Side-chain edits in a minibinder for a phage endonuclease

The target was a phage endonuclease from Rhizobiaceae.

Target sequence: MNSDRLTAEIFLPWPDRRLSPNSRGHWVTLARAKKKAKQDAYFAALEAGVGKIKADAITVRYSFFPPTHRSYDLDNLVASMKAAADGIAMAIGVDDSKWRLEIAPRGPIERNGMVKVDLEWQ

Starting binder: MKIIEISFKKPDPDSASLERRREASKLSGRERLKLRGVSEEQADLLMKGRLLGIRREGDRYVITAEVEDQ

In silico complex, binder last:
Amino acid sequence: MNSDRLTAEIFLPWPDRRLSPNSRGHWVTLARAKKKAKQDAYFAALEAGVGKIKADAITVRYSFFPPTHRSYDLDNLVASMKAAADGIAMAIGVDDSKWRLEIAPRGPIERNGMVKVDLEWQ
Amino acid sequence: MKIIEISFKKPDPDSASLERRREASKLSGRERLKLRGVSEEQADLLMKGRLLGIRREGDRYVITAEVEDQ
């Protein structure tokens, strides 16, 4: 009974280092980085052709494609996605509190990094 | 403060290769708006303002935002 499953792919820039929970900096620069990340994700969702989604729940999967071979703390990466998640939630009309969030295995190195967000709903 | 509406043609993700879509991931929201024909002035206003919502009208998106008077 899964013939009506819908999907979408959103491609985002690697999270700004200032969005990491371990980052320390001026509050103004953090606020600006959060706003930019939210706005960038909002428009990336629109570019993916995703409009408002009528669903009680949605599966959201992050795939991280790091910019370098260095070790990246996954918990910090996910936390850094909060502003982007808010932007996607606004675009699709489904608050991130209702997301079934999944984290894919780390992808290969991508120049400047990239995050792929896969949406799946019925 | 005032309310503005900005519209542009709804993107078709299937019209571009996966590689082009991945490369476009590096674009800011402002850059995406400009590529969709939104004026530099309106894109700047939108990015400084507060996004309120979006609706679809035919093959176009219409974004509503609250912005500072200029």

All structures and outcomes here were predicted by computation, and none was tested experimentally.

1. G29P/R36S/M47L ranked far lower than the starting design and was dropped. In the binder's second helix, the G29 backbone had hydrogen-bonded to target D40 and R36 had formed a salt bridge with target E47; M47, in the third, had rested on target Q39 and F43. The mutant could not be placed reliably. Proline's missing amide hydrogen and serine's lack of charge were both plausible causes.

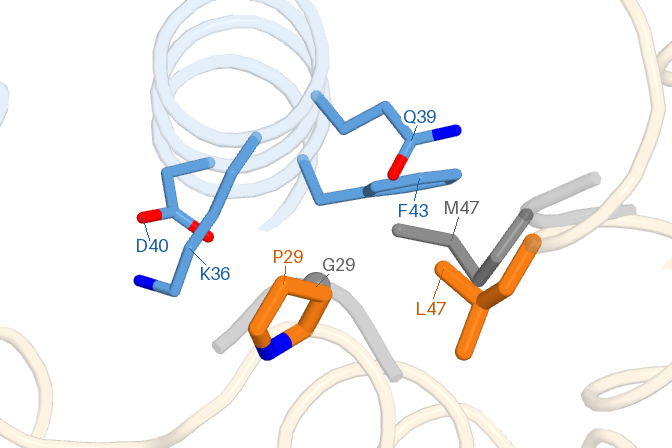
Binder edits M47L and G29P near target K36, Q39, D40 and F43, with old side chains gray, new ones orange and target residues blue. Here and below, any dashes link polar atoms that lie close in one sampled model; the discussion ignores those that don't recur across predictions.

2. S17A was predicted to weaken binding and was discarded. This binder loop serine had made no consistent contact with the target, and the mutant's binding mode was uncertain, so the contacts offered no explanation.

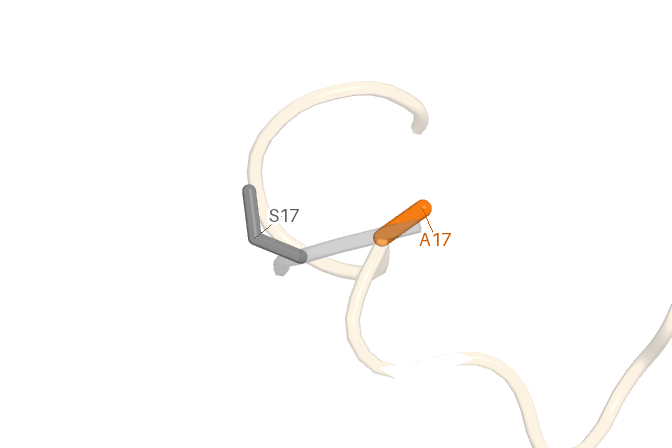
Binder edit S17A, with no target residue near enough to draw.

3. L46Y/M47Q/I63M ranked lower and was set aside. All three original side chains, from the binder's third helix and third strand, had touched target F43. Larger or more polar replacements may have disturbed this hydrophobic cluster, though no dependable complex emerged to show how.

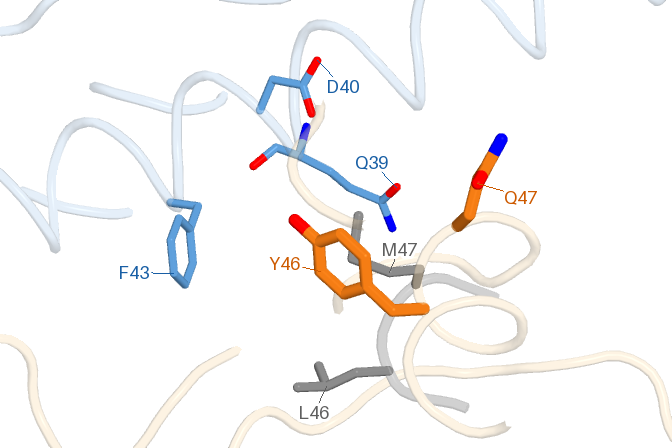
Binder edits M47Q and L46Y beside target Q39, D40 and F43.

4. With L18K/R32Q/L46M the design ranked lower, and the edits were not kept. Binder L18, in the first helix, had lain against target F11; R32, in the second, across target F43, A44 and E47; and binder L46 against target F43. Both aromatic patches thus changed partners, and the uncertain model singled out neither.

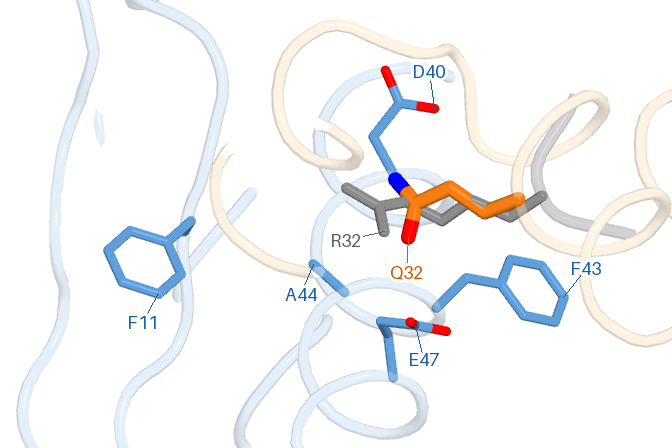
Binder edit R32Q among target F11, F43, A44 and E47.

5. L18V/R32A/K48I was predicted to weaken binding greatly, leaving the start as the best design so far. No reliable complex formed in the model. Alanine could hardly cover the surface that binder R32 had, a plausible cost, but the mutant also shortened L18 and replaced third-helix K48, whose backbone had hydrogen-bonded to target K35.

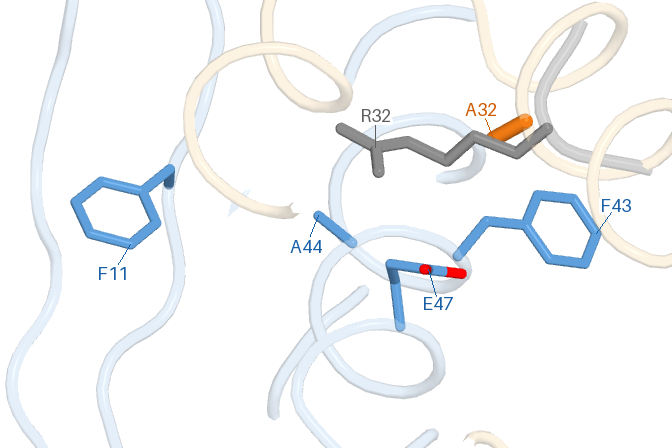
Binder edit R32A with target F11, F43, A44 and E47.

6. I54A left the ranking essentially unchanged and was not adopted. This position in the binder's second strand exchanged packing against target L46 for a backbone hydrogen bond to target Y42, while binder L51 reached target Q39. The gains may have offset the loss.

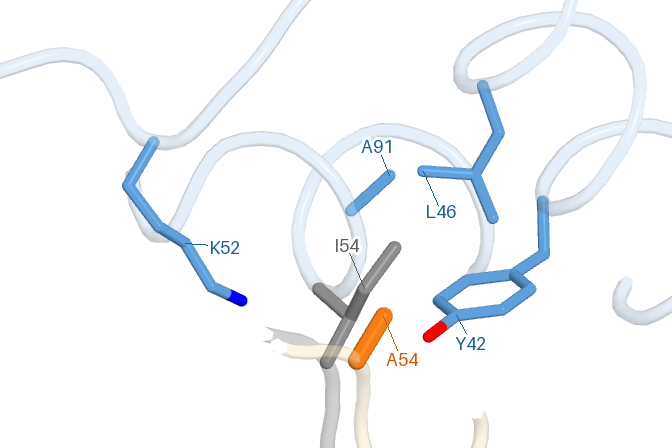
Binder edit I54A near target Y42, L46 and K52.

7. L18W ranked about level with the start and was not retained. Tryptophan kept the contact with target F11 and extended to target K116, while binder S25 and I54 picked up target M114 and K52, respectively. The broader contact brought no evident advantage.

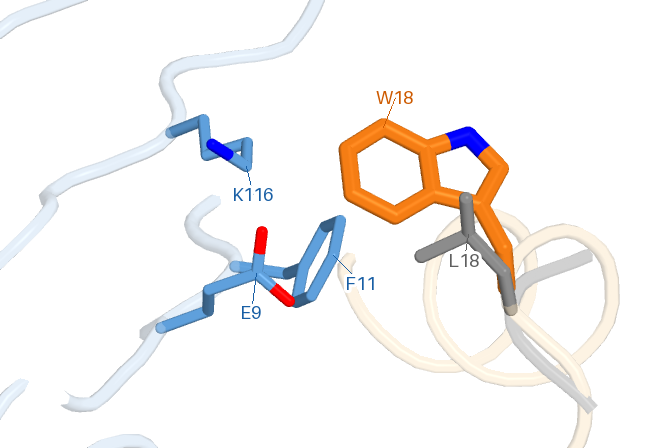
Binder edit L18W beside target E9, F11 and K116.

8. I63V ranked far higher and became the best design so far. Isoleucine in the binder's third strand had pressed against target F43, whereas valine only grazed target Y42, F43 and L46. The backbones of binder L46 and G49 gained hydrogen bonds to target Q39, and binder R32 bonded to the backbone of target F11. Removing one methylene, while keeping a branched side chain suited to a strand, probably let the surfaces settle together.

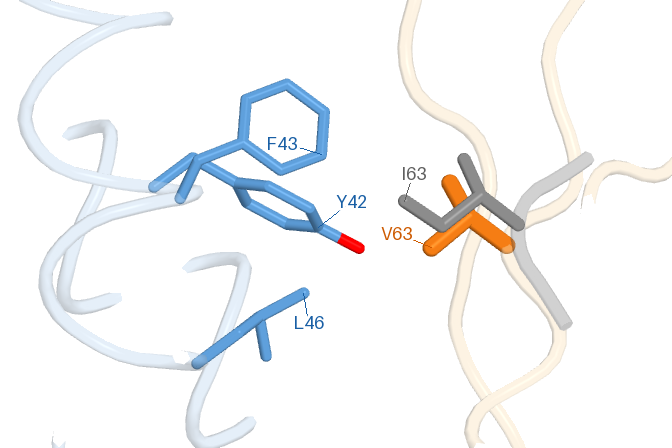
Binder edit I63V facing target Y42, F43 and L46.

9. F8Y/P11I/R21Y made little difference to the ranking and was not carried forward. Y8, in the binder's first strand, hydrogen-bonded to the backbone of target L46. However, loop residue I11 lost proline's contact with target E47, and first-helix Y21 lost arginine's bonds to target E9. The binder shifted, loosening its hold on target F11 while gaining contacts at F43 and E47, apparently an even trade.

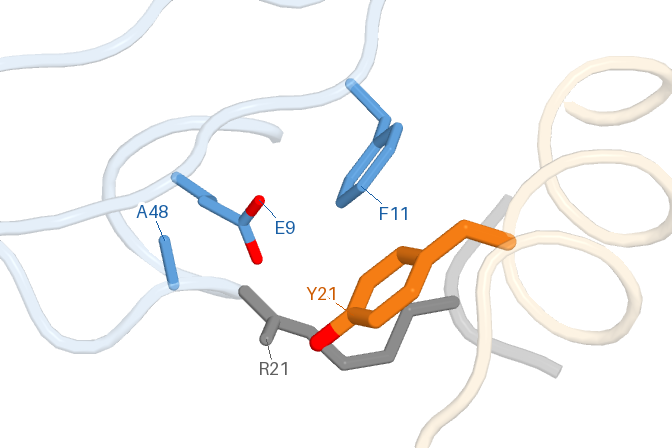
Binder edit R21Y with target E9, F11 and A48.

10. R32Y/M47Y/Y61M ranked far lower than the I63V design and was rejected. Binder R32 and M47 had both touched target F43, and third-strand Y61 had covered target L46 and G51. Rigid rings may have fitted poorly where flexible chains had lain, or the ring at 61 may have been missed; the model was too uncertain to tell.

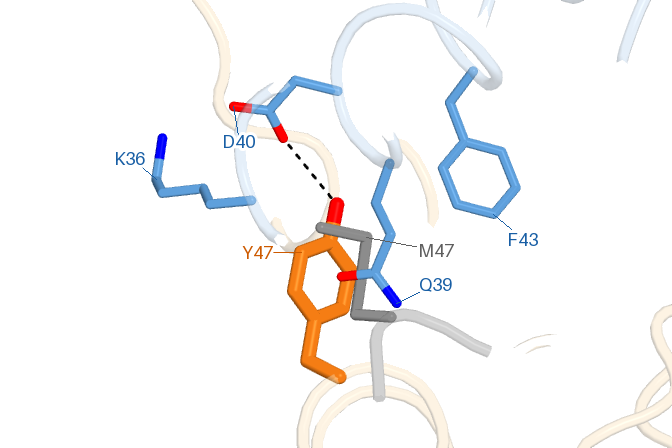
Binder edit M47Y near target K36, Q39, D40 and F43.

11. Y61L was predicted to weaken binding sharply and was dropped. The binder's tyrosine had lain against target L46 and G51, and with leucine no trustworthy arrangement was found. Hydrophobicity alone seemed insufficient here, suggesting a need for the reach and flat face of an aromatic ring.

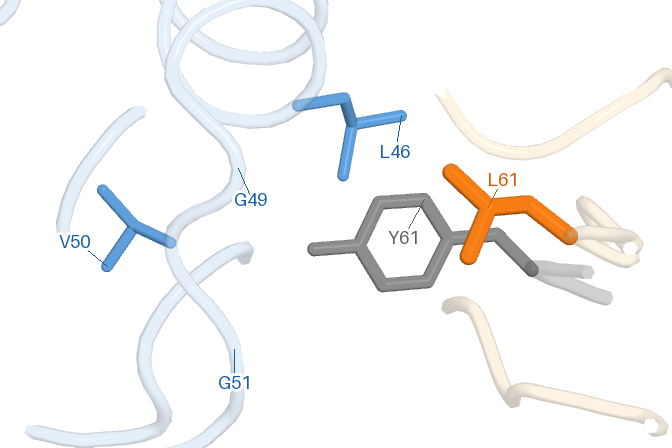
Binder edit Y61L beside target L46, G49, V50 and G51.

12. The L51M mutant ranked far lower and was discarded. Leucine in the binder's second strand had nestled among target Q39, Y42 and F43. Methionine, also hydrophobic but unbranched and more flexible, left the binder's placement in doubt, which implied that shape mattered at this site.

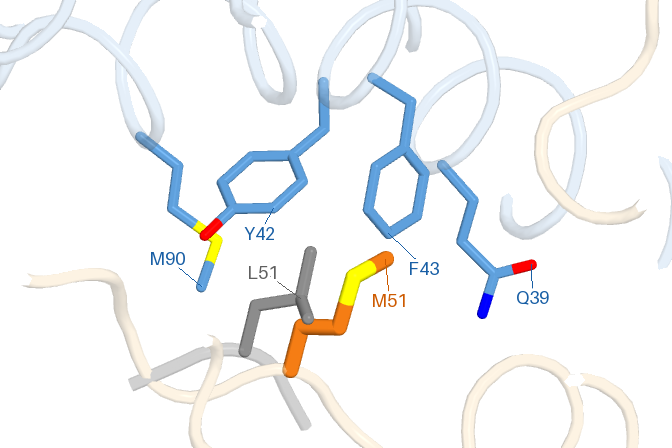
Binder edit L51M among target Q39, Y42, F43 and M90.

13. K26E was predicted to strengthen binding and joined I63V in the best design so far. Lysine in the binder's first helix had only brushed target R111 and N112; glutamate lay against N112 and hydrogen-bonded to it. A negative charge may also have suited the neighborhood of R111. Farther away, binder R56 gained hydrogen bonds to the target backbone at G51 and K52.

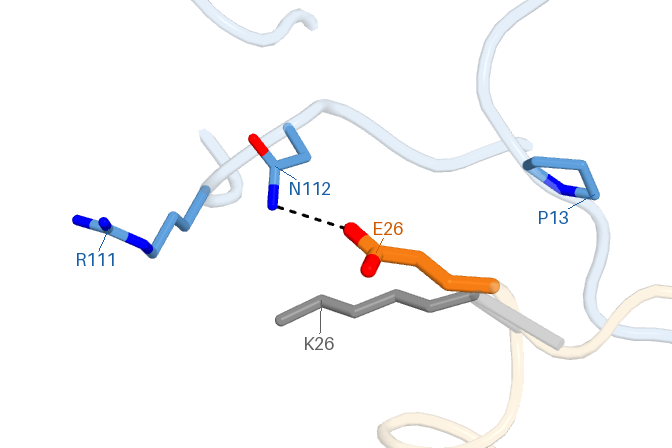
Binder edit K26E near target P13, R111 and N112.

14. R21M/S25V/S28R ranked far lower and was not kept. Binder M21 lost arginine's hydrogen bond to the backbone of target E9, first-helix V25 met target M114 instead of F11 and L12, and loop residue R28 brought a positive charge close to target K36. The binder shifted, taking its L18 and R22 off target F11. Lost anchoring and charge repulsion could each have contributed.

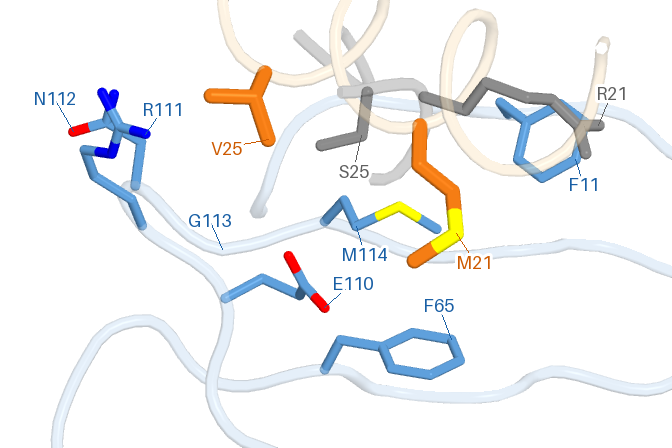
Binder edits S25V and R21M near target F11, E110 and M114, with the old binder laid onto the new pose.

15. L18F/S25Y/V63I was predicted to weaken binding and was set aside. In a shifted complex, binder F18 had no stable partner, Y25 lay against target R111 and N112 instead of F11 and L12, and I63 touched target L46. Undoing the favorable I63V edit may have contributed, but its share could not be separated from the others.

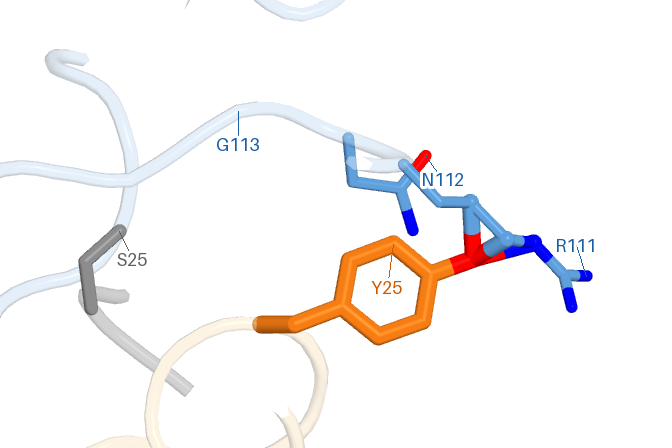
Binder edit S25Y beside target R111, N112 and G113, with the old binder superimposed on the new pose.

16. L18Y/S25R/Y61F ranked higher, and all three edits were carried forward. Binder R25 kept serine's contacts with target F11 and L12, added target P13 and M114, and hydrogen-bonded to the target backbone at R111 and G113. Binder Y18 stayed on target F11, and F61 kept a ring against target L46 and G51, though without tyrosine's hydrogen bond. Binder E26 lost its contact with target N112, and R56 its bond to target G51. Arginine's reach was a plausible source of the gain, but none of these edits was made alone.

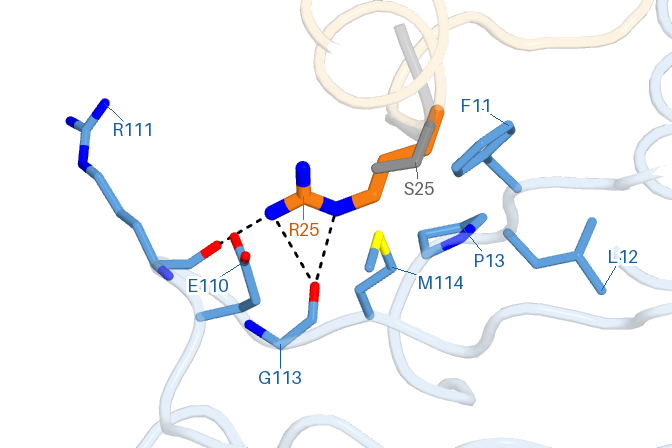
Binder edit S25R among target F11, L12, P13, R111, G113 and M114.

17. R25Y ranked far lower, so arginine stayed. Tyrosine held no lasting contact with the target, and the binder shifted, losing the bond from its R21 to the backbone of target E9 and the packing of its R22 on target F11. A rigid ring apparently could not replace a long, flexible donor of several hydrogen bonds.

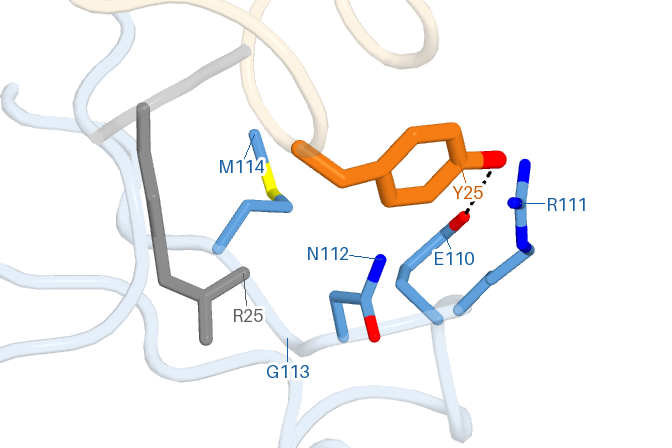
Binder edit R25Y near target R111, G113 and M114, with the old binder overlaid on the new pose.

The best design overall was mutant 16, which carried L18Y/S25R/K26E/Y61F/I63V and ranked far higher than the start, with a confidently predicted interface.

Final binder: MKIIEISFKKPDPDSASYERRREARELSGRERLKLRGVSEEQADLLMKGRLLGIRREGDRFVVTAEVEDQ

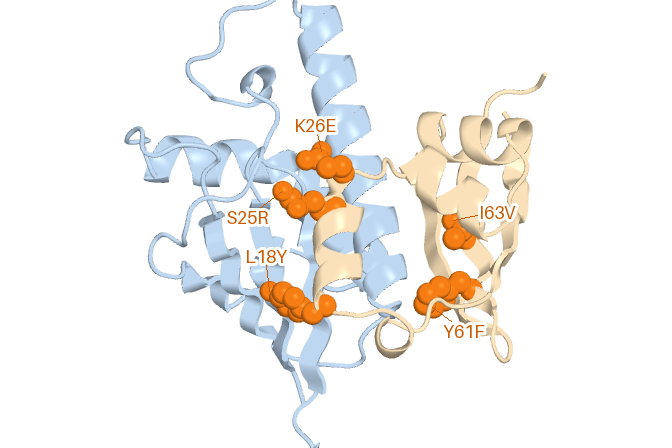
The final complex, with the target pale blue, the binder pale orange and side chains that differ from the start as orange spheres.

The predictions favored a binder that held two patches on this target. Around target F11, they favored arginine at binder position 25, reaching the target backbone at R111 and G113, alongside R21 and R22, which formed salt bridges with target E9 and E110. Binder position 18 accepted leucine, tryptophan or tyrosine. Glutamate was preferred to lysine at 26, although its hydrogen bond did not persist.

Along the target helix bearing Q39, Y42, F43 and L46, the predictions favored closely fitted hydrophobic side chains on the binder: leucine at 51, an aromatic ring at 61 and the smaller valine at 63. Binder R32, L33, L46 and M47 surrounded target F43, R36 paired with target E47 and G29 bonded to target D40, though none of these was tested singly. The clearest choices to avoid were tyrosine at 25, methionine at 51, leucine at 61 and isoleucine at 63. Proline at 29 and a positive charge near target K36 were also suspect, but only from combined edits.